A nanobody against a Streptomyces response regulator

The starting design was a nanobody that lay across the helices of a Streptomyces response regulator transcription factor and reached the target's C-terminal tail. Residues are numbered sequentially along each chain, without an antibody numbering scheme.

Target: MRAGGSKTEQRDSLDGASPPGLKMLTEREREVLLLLADGPDNRTLARDLGIAERTVRAHLASINHKLGVQSRLQAGLLAVRHRMELSPE

Starting nanobody: DVQLVESGGGVVQPGGSLRLSCVASGYLSSFLLLGWYRQAPGKEREKVAHILGRNLISYADSAKGRFTISRDESKNTVYLQMNSLRPEDTAAYYCRAMRYGQGVNYWGQGTLVTVSS

The two are predicted to dock like this:
């Protein structure tokens, strides 16, 4: 990697560059984010993850905050775009 | 514990098709990742395709346009449909699964695919 940061990391989170907040997600938040790509309701998320709906809502709020997005739809689009980075090793 | 059993491998001519199946000993909805990997003789194991969550599908460049990964919840089975097979697709093909909330990978025993004239 060449020296020197790039201003591209400061651009719109949907321009193809990985948002910095992706690295800030907990493991559970990454799992929630990946499921958001399907457009599920909170009941479906809770069932698939084995957690309460209120816990789902807390994760969604944290995800939106960390990714700098306004909606779960925007978060889901980031999941689709960045699915390779979100893949477990 | 999770068991994965692959089937559907065999010997085919170039241009032929095969469908691989991987039956899981648990509900597919419990897995964060379901995928197909392959290892050719003398090479490292590589991703062919995977599903993250329910339908976030990703393919290796070598598979795009020729292979299709899919899942059938009612049969607890993940498929790899392989079309337009080439000699360089010759490999042992392995099913991979990873549960939500865990970092543990489960692998099948592999099924051999040989593409030769």
């Amino acid at each position: 990697m060449r020296a020197g940061g790039s201003k591209t990391e400061q651009r719109d989170s949907l321009d193809g560059a990985s948002p910095p907040g992706l690295k800030m997600l907990t493991e559970r938040e990454r799992e929630v984010l990946l499921l958001l790509a399907d457009g599920p309701d909170n009941r479906t998320l809770a069932r698939d993850l084995g957690i309460a709906e209120r816990t789902v809502r807390a994760h969604l709020a944290s995800i939106n905050h960390k990714l700098g997005v306004q909606s779960r739809l925007q978060a889901g689009l980031l999941a689709v775009r960045h699915r390779m980075e979100l893949s477990p090793e | 514990d999770v068991q994965l059993v692959e089937s559907g491998g065999g010997v085919v001519q170039p241009g032929g098709s095969l469908r691989l199946s991987c039956v899981a000993s648990g509900y597919l909805s419990s897995f964060l990742l379901l995928g197909w990997y392959r290892q050719a003789p003398g090479k490292e194991r590589e991703k062919v395709a995977h599903i993250l969550g329910r339908n976030l599908i990703s393919y290796a460049d070598s598979a795009k346009g020729r292979f299709t990964i899919s899942r059938d919840e009612s049969k607890n089975t993940v498929y790899l449909q392989m079309n337009s097979l080439r000699p360089e697709d010759t490999a042992a093909y392995y099913c991979r699964a990873m549960r939500y909330g865990q970092g543990v990978n489960y692998w099948g025993q592999g099924t051999l695919v040989t593409v030769s004239s």

Structures and effects on binding were all computed, through a model's judgment of each predicted interface, and none was measured.

In CDR2, binder Leu52 and Leu56 shared target Leu34, while binder Asn55 and Ile57 hydrogen-bonded to target Asp38 and Arg83, respectively. In CDR3, binder Tyr100 rested against target Glu31, Leu35 and Leu49. Binder Leu33, in CDR1, and Met98 met Pro88 in the target's tail. Each mutant was built from, and compared with, the best design so far, the incumbent.

1. The p.Ser29Lys, p.Arg96Tyr form of the binder was predicted to grip the target less tightly. Binder Ser29 had only grazed target Asp48, whereas Arg96 had hydrogen-bonded to the backbone of target Glu89. Tyrosine may have been unable to supply that bond, but the mutant's placement was uncertain. The starting design stayed.

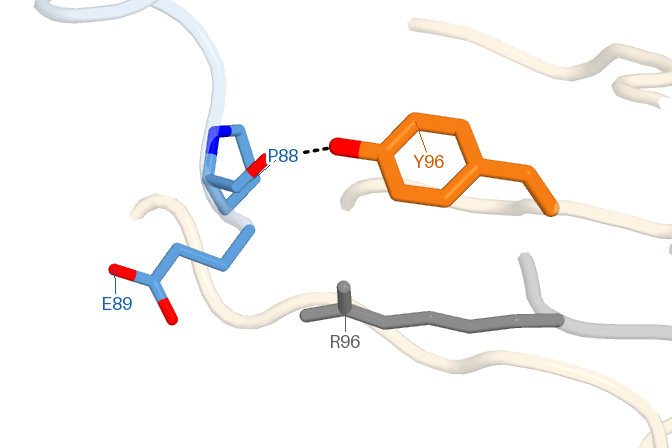
The p.Arg96Tyr replacement near target Pro88 and Glu89, with the old side chain gray, the new one orange and target residues blue. Throughout, dashed lines are the polar contacts of just the one model drawn; the text follows the consensus of the predictions, so the two can differ.

2. Given p.Arg54Tyr and p.Ser58Val, the model expected greatly improved binding. Both CDR2 positions had been marginal. Now binder Tyr54 lay against target Leu35, Asp38, Pro40 and Asp48, hydrogen-bonding to the last, and Val58 nestled against target Arg83, Met84 and Ser87. An aromatic ring and a branched hydrophobic group plausibly filled space that arginine and serine had used poorly. At the target's tail, binder Tyr37 and Lys47 gained hydrogen bonds as Arg96 and Met98 lost contacts. This mutant became the incumbent.

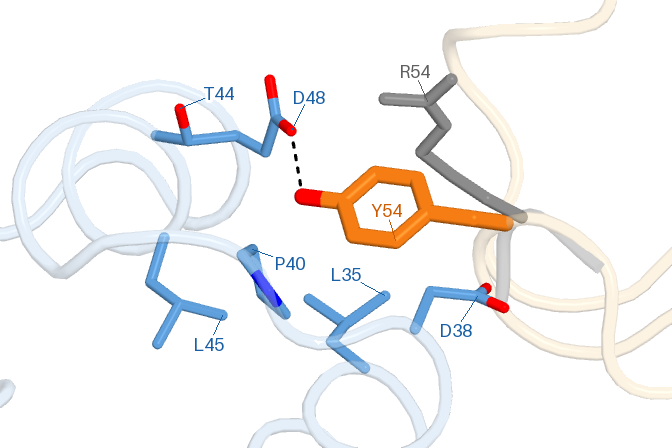
The p.Arg54Tyr replacement among target Leu35, Asp38, Pro40 and Asp48.

3. The modeled complex suggested that p.His50Tyr with p.Gly53Trp greatly loosened binding. Binder His50 had hydrogen-bonded to target Ser87 and touched Pro88, while Gly53 had skimmed target Leu35. The larger rings may have crowded the interface, though no reliable arrangement emerged to show it. Neither was kept.

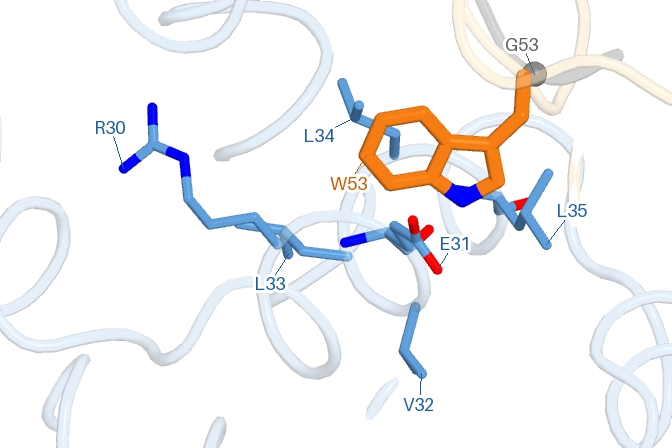
The p.Gly53Trp replacement, overlaid on the incumbent's pose, near target Glu31, Leu34 and Leu35.

4. The p.Leu52Ile, p.Leu56Ile, p.Tyr100Lys form was predicted to grip more tightly. The binder's isoleucines kept nearly the same neighbors, although position 56 let go of target Val80. Binder Lys100 gave up target Leu49, retained Leu35 and formed a salt bridge with Asp48. Lysine seemed well suited, offering a hydrocarbon stem to the leucine and a positive tip to the aspartate, but its contribution was not isolated.

   Binder Tyr54 left target Leu35 and gained a backbone hydrogen bond to Asp38, while binder Leu32 picked up Leu35 and Asn55 bonded to the backbone of target Ala37. Binder Lys47 and His50 lost some contact with the tail. This mutant became the incumbent.

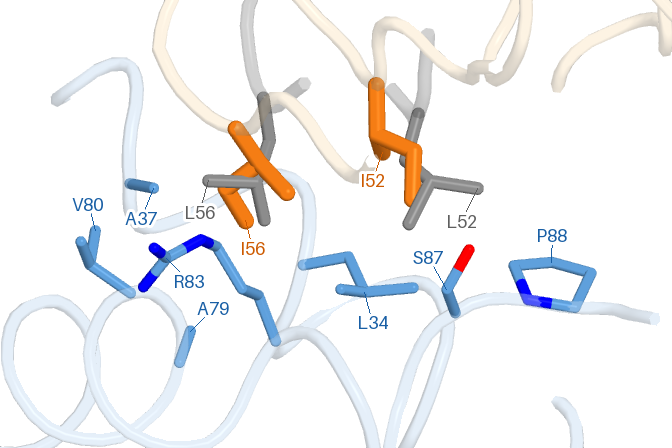
The p.Leu56Ile and p.Leu52Ile replacements near target Leu34, Ala37, Arg83 and Ser87.

5. Given p.Ile56Phe and p.Gly101Ile, the model expected sharply diminished binding and could not place the binder with confidence. Binder Ile56 had fitted among target Leu34, Ala37, Ala79 and Arg83, perhaps too snug a site for a ring. Binder Gly101 had made backbone hydrogen bonds to target Arg28 and Glu31, which a side chain might disturb. The incumbent stood.

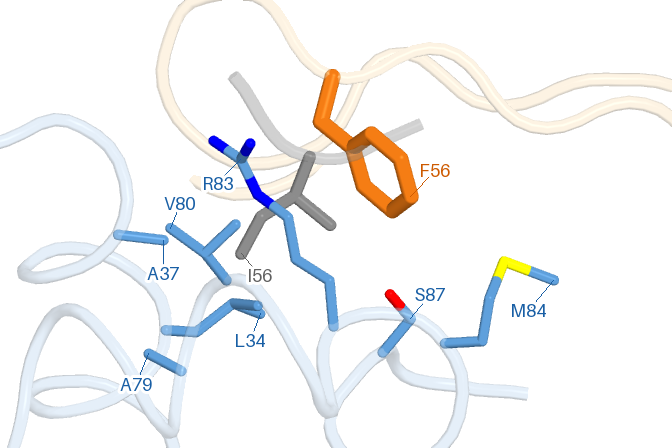
The p.Ile56Phe replacement among target Leu34, Ala37, Ala79 and Arg83.

6. Modeling suggested that p.Ile52Leu, p.Ile57Pro and p.Gly101Pro together greatly loosened binding. Leucine had been accommodated at binder position 52 before, so suspicion fell on the prolines. Binder Ile57 had bonded through its backbone to target Arg83, as had Gly101 to target Arg28 and Glu31, and proline restricts the backbone and lacks an amide hydrogen. The mutant had no dependable pose and was dropped.

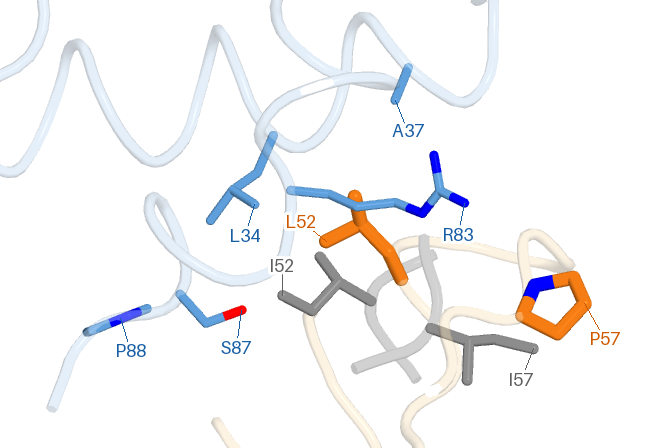
The p.Ile52Leu and p.Ile57Pro replacements near target Leu34, Arg83 and Ser87.

7. The p.Tyr54Arg, p.Ile56Leu, p.Val58Ser form, which restored those starting residues, was predicted to grip less tightly. Binder Arg54 still engaged target Asp38, and Leu56 traded target Ala79 for Val80. Binder Ser58, however, hardly reached target Arg83 and Met84, and binder Tyr37 and Asn55 lost their bonds to the backbones of target Glu89 and Ala37. Thinner packing at position 58 was a plausible contributor. The incumbent remained.

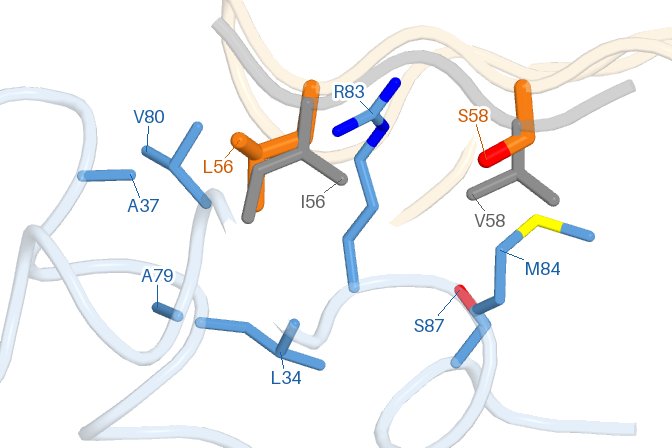
The p.Ile56Leu and p.Val58Ser replacements near target Leu34, Val80, Arg83 and Met84.

8. Given p.Asn55Ile and p.Lys100Asp, the model expected much poorer binding, with no trustworthy pose. Binder Asn55 had hydrogen-bonded to target Ala37 and Asp38, and isoleucine has no polar group to take over. Aspartate at binder position 100 would meet target Asp48 with a like charge. Either could have been costly, and both were discarded.

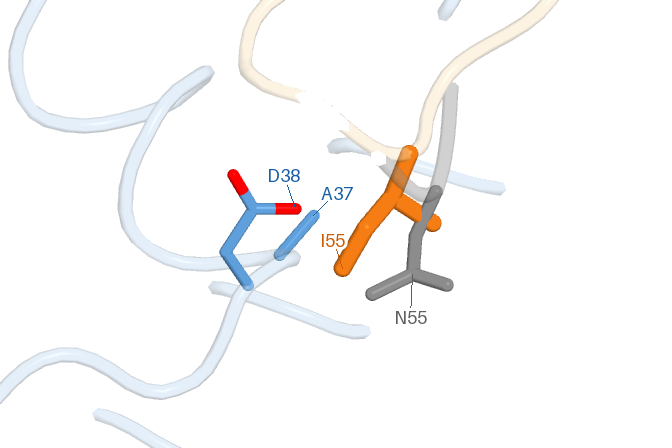
The p.Asn55Ile replacement, overlaid on the incumbent's pose, beside target Ala37 and Asp38.

9. The modeled complex suggested that p.Leu32Ile with p.Lys100Tyr greatly loosened binding, leaving the arrangement unresolved. Binder Leu32 had rested against target Glu31 and Leu35, and isoleucine would branch closer to the backbone. Tyrosine could not keep the salt bridge to target Asp48, although earlier designs had docked with it. The incumbent held.

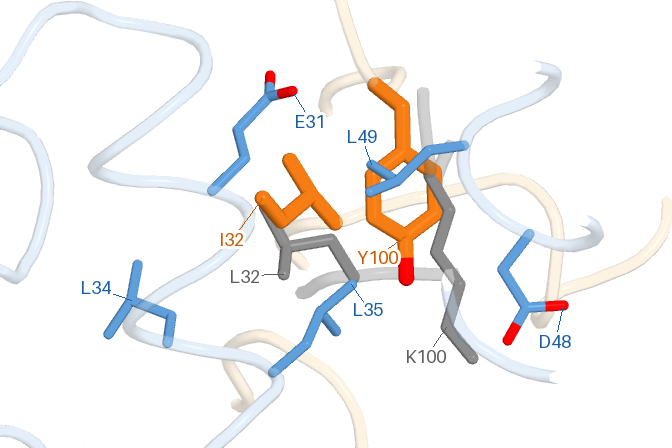
The p.Lys100Tyr and p.Leu32Ile replacements near target Glu31, Leu35 and Asp48.

10. The p.Leu32Asn, p.Arg96Gln, p.Gly101Val form was predicted to grip far less tightly and found no settled position. It put a polar group where binder Leu32 had met target Leu35, shortened the side chain reaching target Glu89, and added bulk near target Arg28 and Glu31. These effects could not be separated, and none of the replacements was retained.

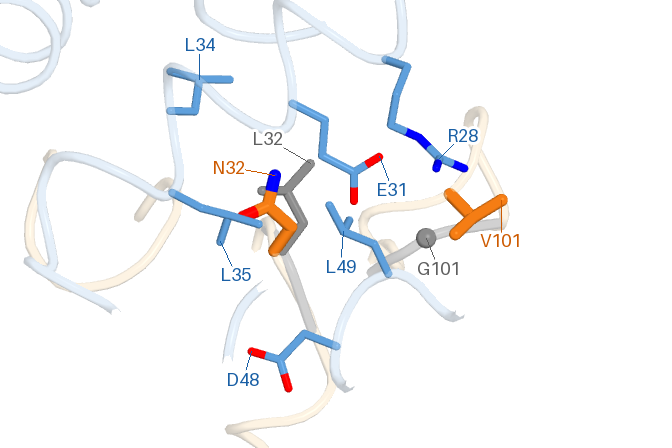
The p.Gly101Val and p.Leu32Asn replacements, overlaid on the incumbent's pose, near target Arg28, Glu31 and Leu35.

11. Given p.Gly53His, p.Tyr54Glu and p.Arg96Asn, the model expected greatly diminished binding and offered no reliable pose. Binder Gly53 and Tyr54 had both bordered target Asp38, where histidine might crowd the loop and glutamate might be repelled. Asparagine was perhaps too short to copy the bond from binder Arg96 to target Glu89. The incumbent stayed.

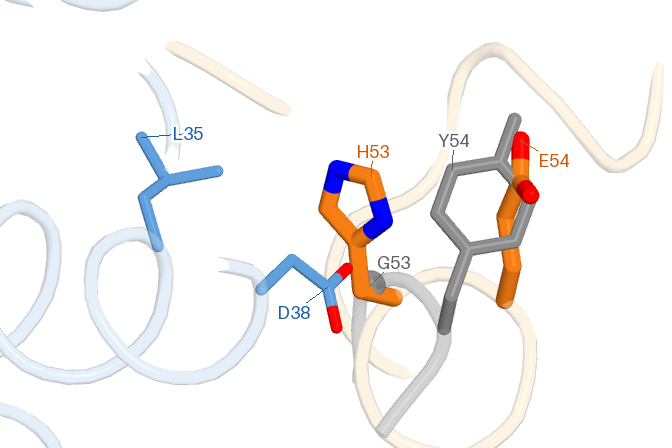
The p.Gly53His and p.Tyr54Glu replacements beside target Leu35 and Asp38.

12. The modeled complex suggested that p.Tyr59Val with p.Gly101Tyr loosened binding. Binder position 59 only brushed target Met84, before and after. Binder Tyr101 leaned on target Gly50 but lacked glycine's backbone bonds to target Arg28 and Glu31. New bonds from binder Lys100 to target Arg28 and from binder Lys47 to target Pro88 apparently did not compensate. A large residue could therefore fit at position 101, but the mutant was set aside.

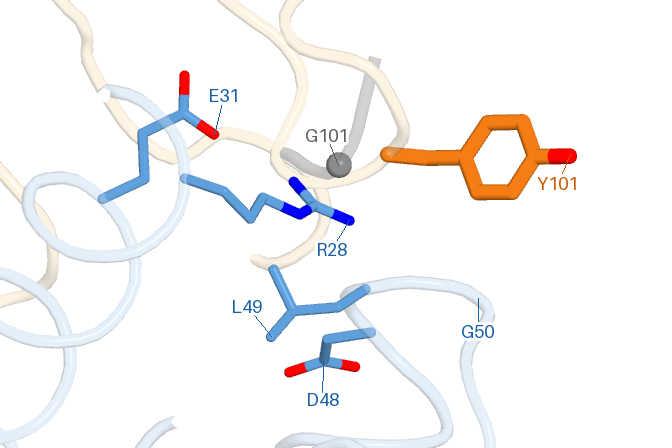
The p.Gly101Tyr replacement near target Arg28, Glu31 and Gly50.

13. The p.Leu32Gly, p.Val58Ile form was predicted to grip far less tightly, and its docking was uncertain. Glycine removed the binder side chain that had covered target Glu31 and Leu35, while isoleucine enlarged the one against target Arg83 and Met84. The removal looked more drastic, but neither was tested alone, and neither was kept.

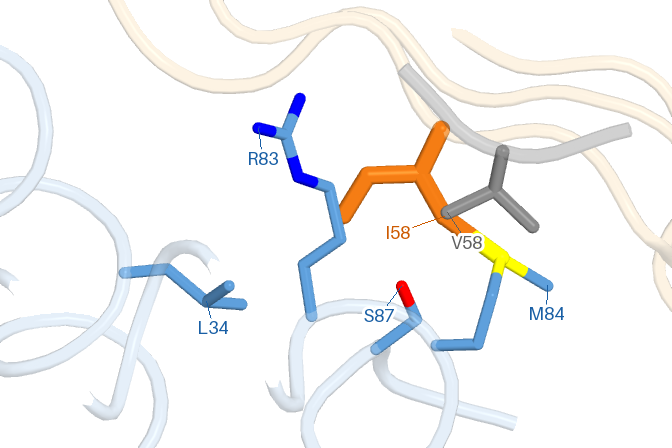
The p.Val58Ile replacement near target Arg83, Met84 and Ser87.

14. Given p.Ile56Met, p.Val58Tyr and p.Arg96Leu, the model expected much weaker binding, without a credible pose. Compact, branched binder residues around target Arg83 gave way to a flexible chain and a broad ring, which may have fitted poorly. Leucine also could not repeat arginine's hydrogen bond to target Glu89. The incumbent continued.

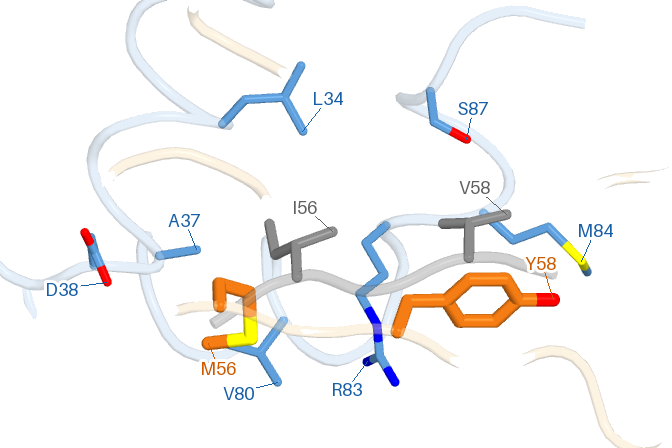
The p.Ile56Met and p.Val58Tyr replacements near target Leu34, Ala37, Arg83 and Met84.

15. Modeling suggested that p.Gly53Leu, p.Tyr54His and p.Lys100Arg together greatly loosened binding, with no clear placement. Arginine preserved the charge facing target Asp48, though in a broader group. The other replacements reshaped the binder's loop beside target Asp38, where losing Gly53 may again have cost room or flexibility. The mutant was dropped.

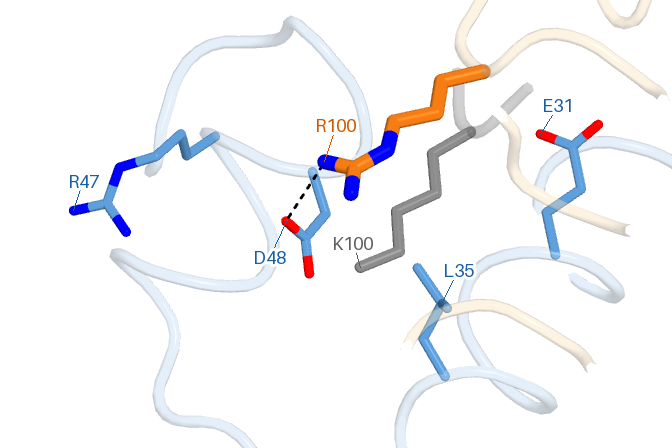
The p.Lys100Arg replacement near target Glu31, Leu35 and Asp48.

16. The p.Tyr54Arg, p.Val58Ser, p.Lys100Arg form was predicted to grip far less tightly and could not be placed reliably. Mutant 7 had also given up binder Tyr54 and Val58, yet still docked. This hinted that arginine was a poor substitute for lysine against target Leu35 and Asp48, although the mutants also differed at binder position 56. The incumbent stood.

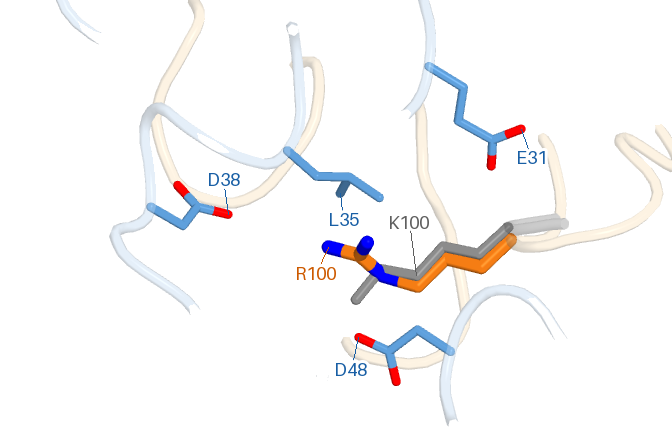
The p.Lys100Arg replacement, overlaid on the incumbent's pose, near target Leu35 and Asp48.

17. Given p.Leu32Ile and p.Val58Ser, the model expected sharply diminished binding, and the pose was unresolved. Serine presumably thinned the contact with target Arg83 and Met84, but had allowed docking before. Together with mutant 9, this suggested that the binder needed leucine's particular shape against target Glu31 and Leu35. Both replacements were discarded.

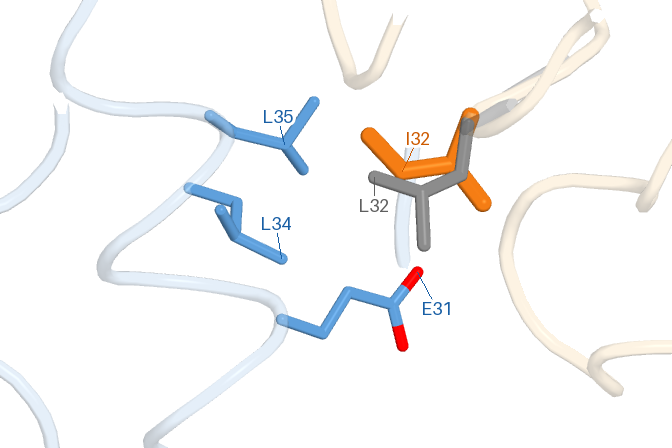
The p.Leu32Ile replacement, overlaid on the incumbent's pose, near target Glu31, Leu34 and Leu35.

18. The modeled complex suggested that p.Ile52Leu, p.Tyr54Lys and p.Gly101His greatly loosened binding, giving no dependable arrangement. Leucine had previously sat against target Leu34, and lysine's charge might have suited target Asp38. Histidine may have disturbed the binder's backbone bonds to target Arg28 and Glu31, but the contacts did not explain so large a drop. The incumbent remained.

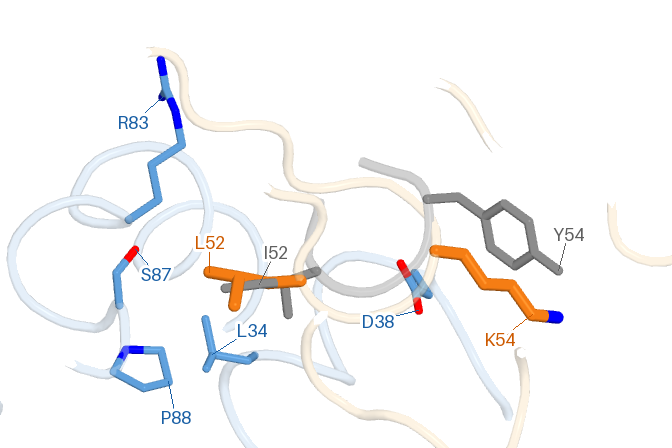
The p.Ile52Leu and p.Tyr54Lys replacements near target Leu34, Asp38 and Ser87.

19. The p.Leu32Asn, p.Leu33Asn form was predicted to grip far less tightly, with its position left in doubt. These CDR1 leucines had covered target Glu31, Leu35 and Pro88. Smaller, polar asparagines would probably shield the leucine and proline poorly, and they were not kept.

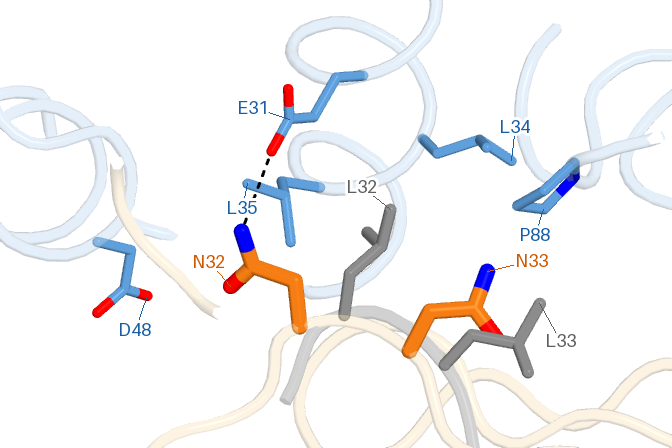
The p.Leu32Asn and p.Leu33Asn replacements near target Glu31, Leu35 and Pro88.

The best design overall was mutant 4, carrying p.Leu52Ile, p.Arg54Tyr, p.Leu56Ile, p.Ser58Val and p.Tyr100Lys. Its interface was modeled with confidence, and its predicted binding was far better than the starting design's.

Final nanobody: DVQLVESGGGVVQPGGSLRLSCVASGYLSSFLLLGWYRQAPGKEREKVAHIIGYNIIVYADSAKGRFTISRDESKNTVYLQMNSLRPEDTAAYYCRAMRKGQGVNYWGQGTLVTVSS

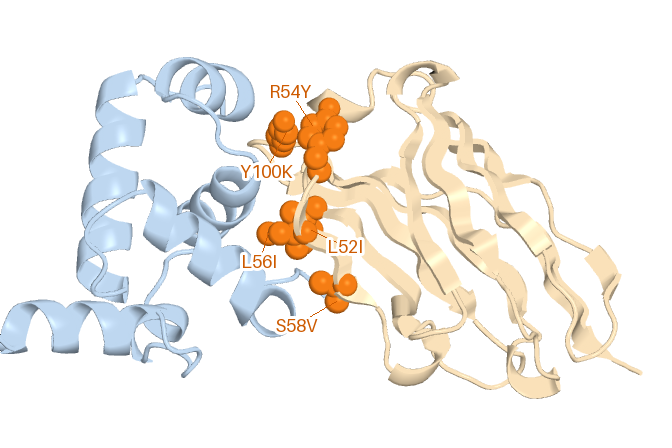
The whole final complex, with the target pale blue, the binder pale orange and side chains that differ from the start as orange spheres.

What did this target want? The predictions favored compact hydrophobic side chains at binder positions 52, 56 and 58, covering target Leu34, Ala37, Ala79, Arg83 and Met84, and leucines at 32 and 33, against target Leu35 and Pro88. They favored polar partners around that core: binder Tyr54 and Asn55 at target Asp38, Lys100 at target Asp48, and Tyr37, His50 and Arg96 along the target's tail. Backbone bonds from binder Ile57 and Gly101 completed the interface.

Because replacements always came in groups, the cautions were inferences. The predictions argued against acidic residues facing target Asp38 or Asp48, rings at binder positions 56 and 58, proline where the backbone made hydrogen bonds, and giving up Leu32, Gly53 or Gly101.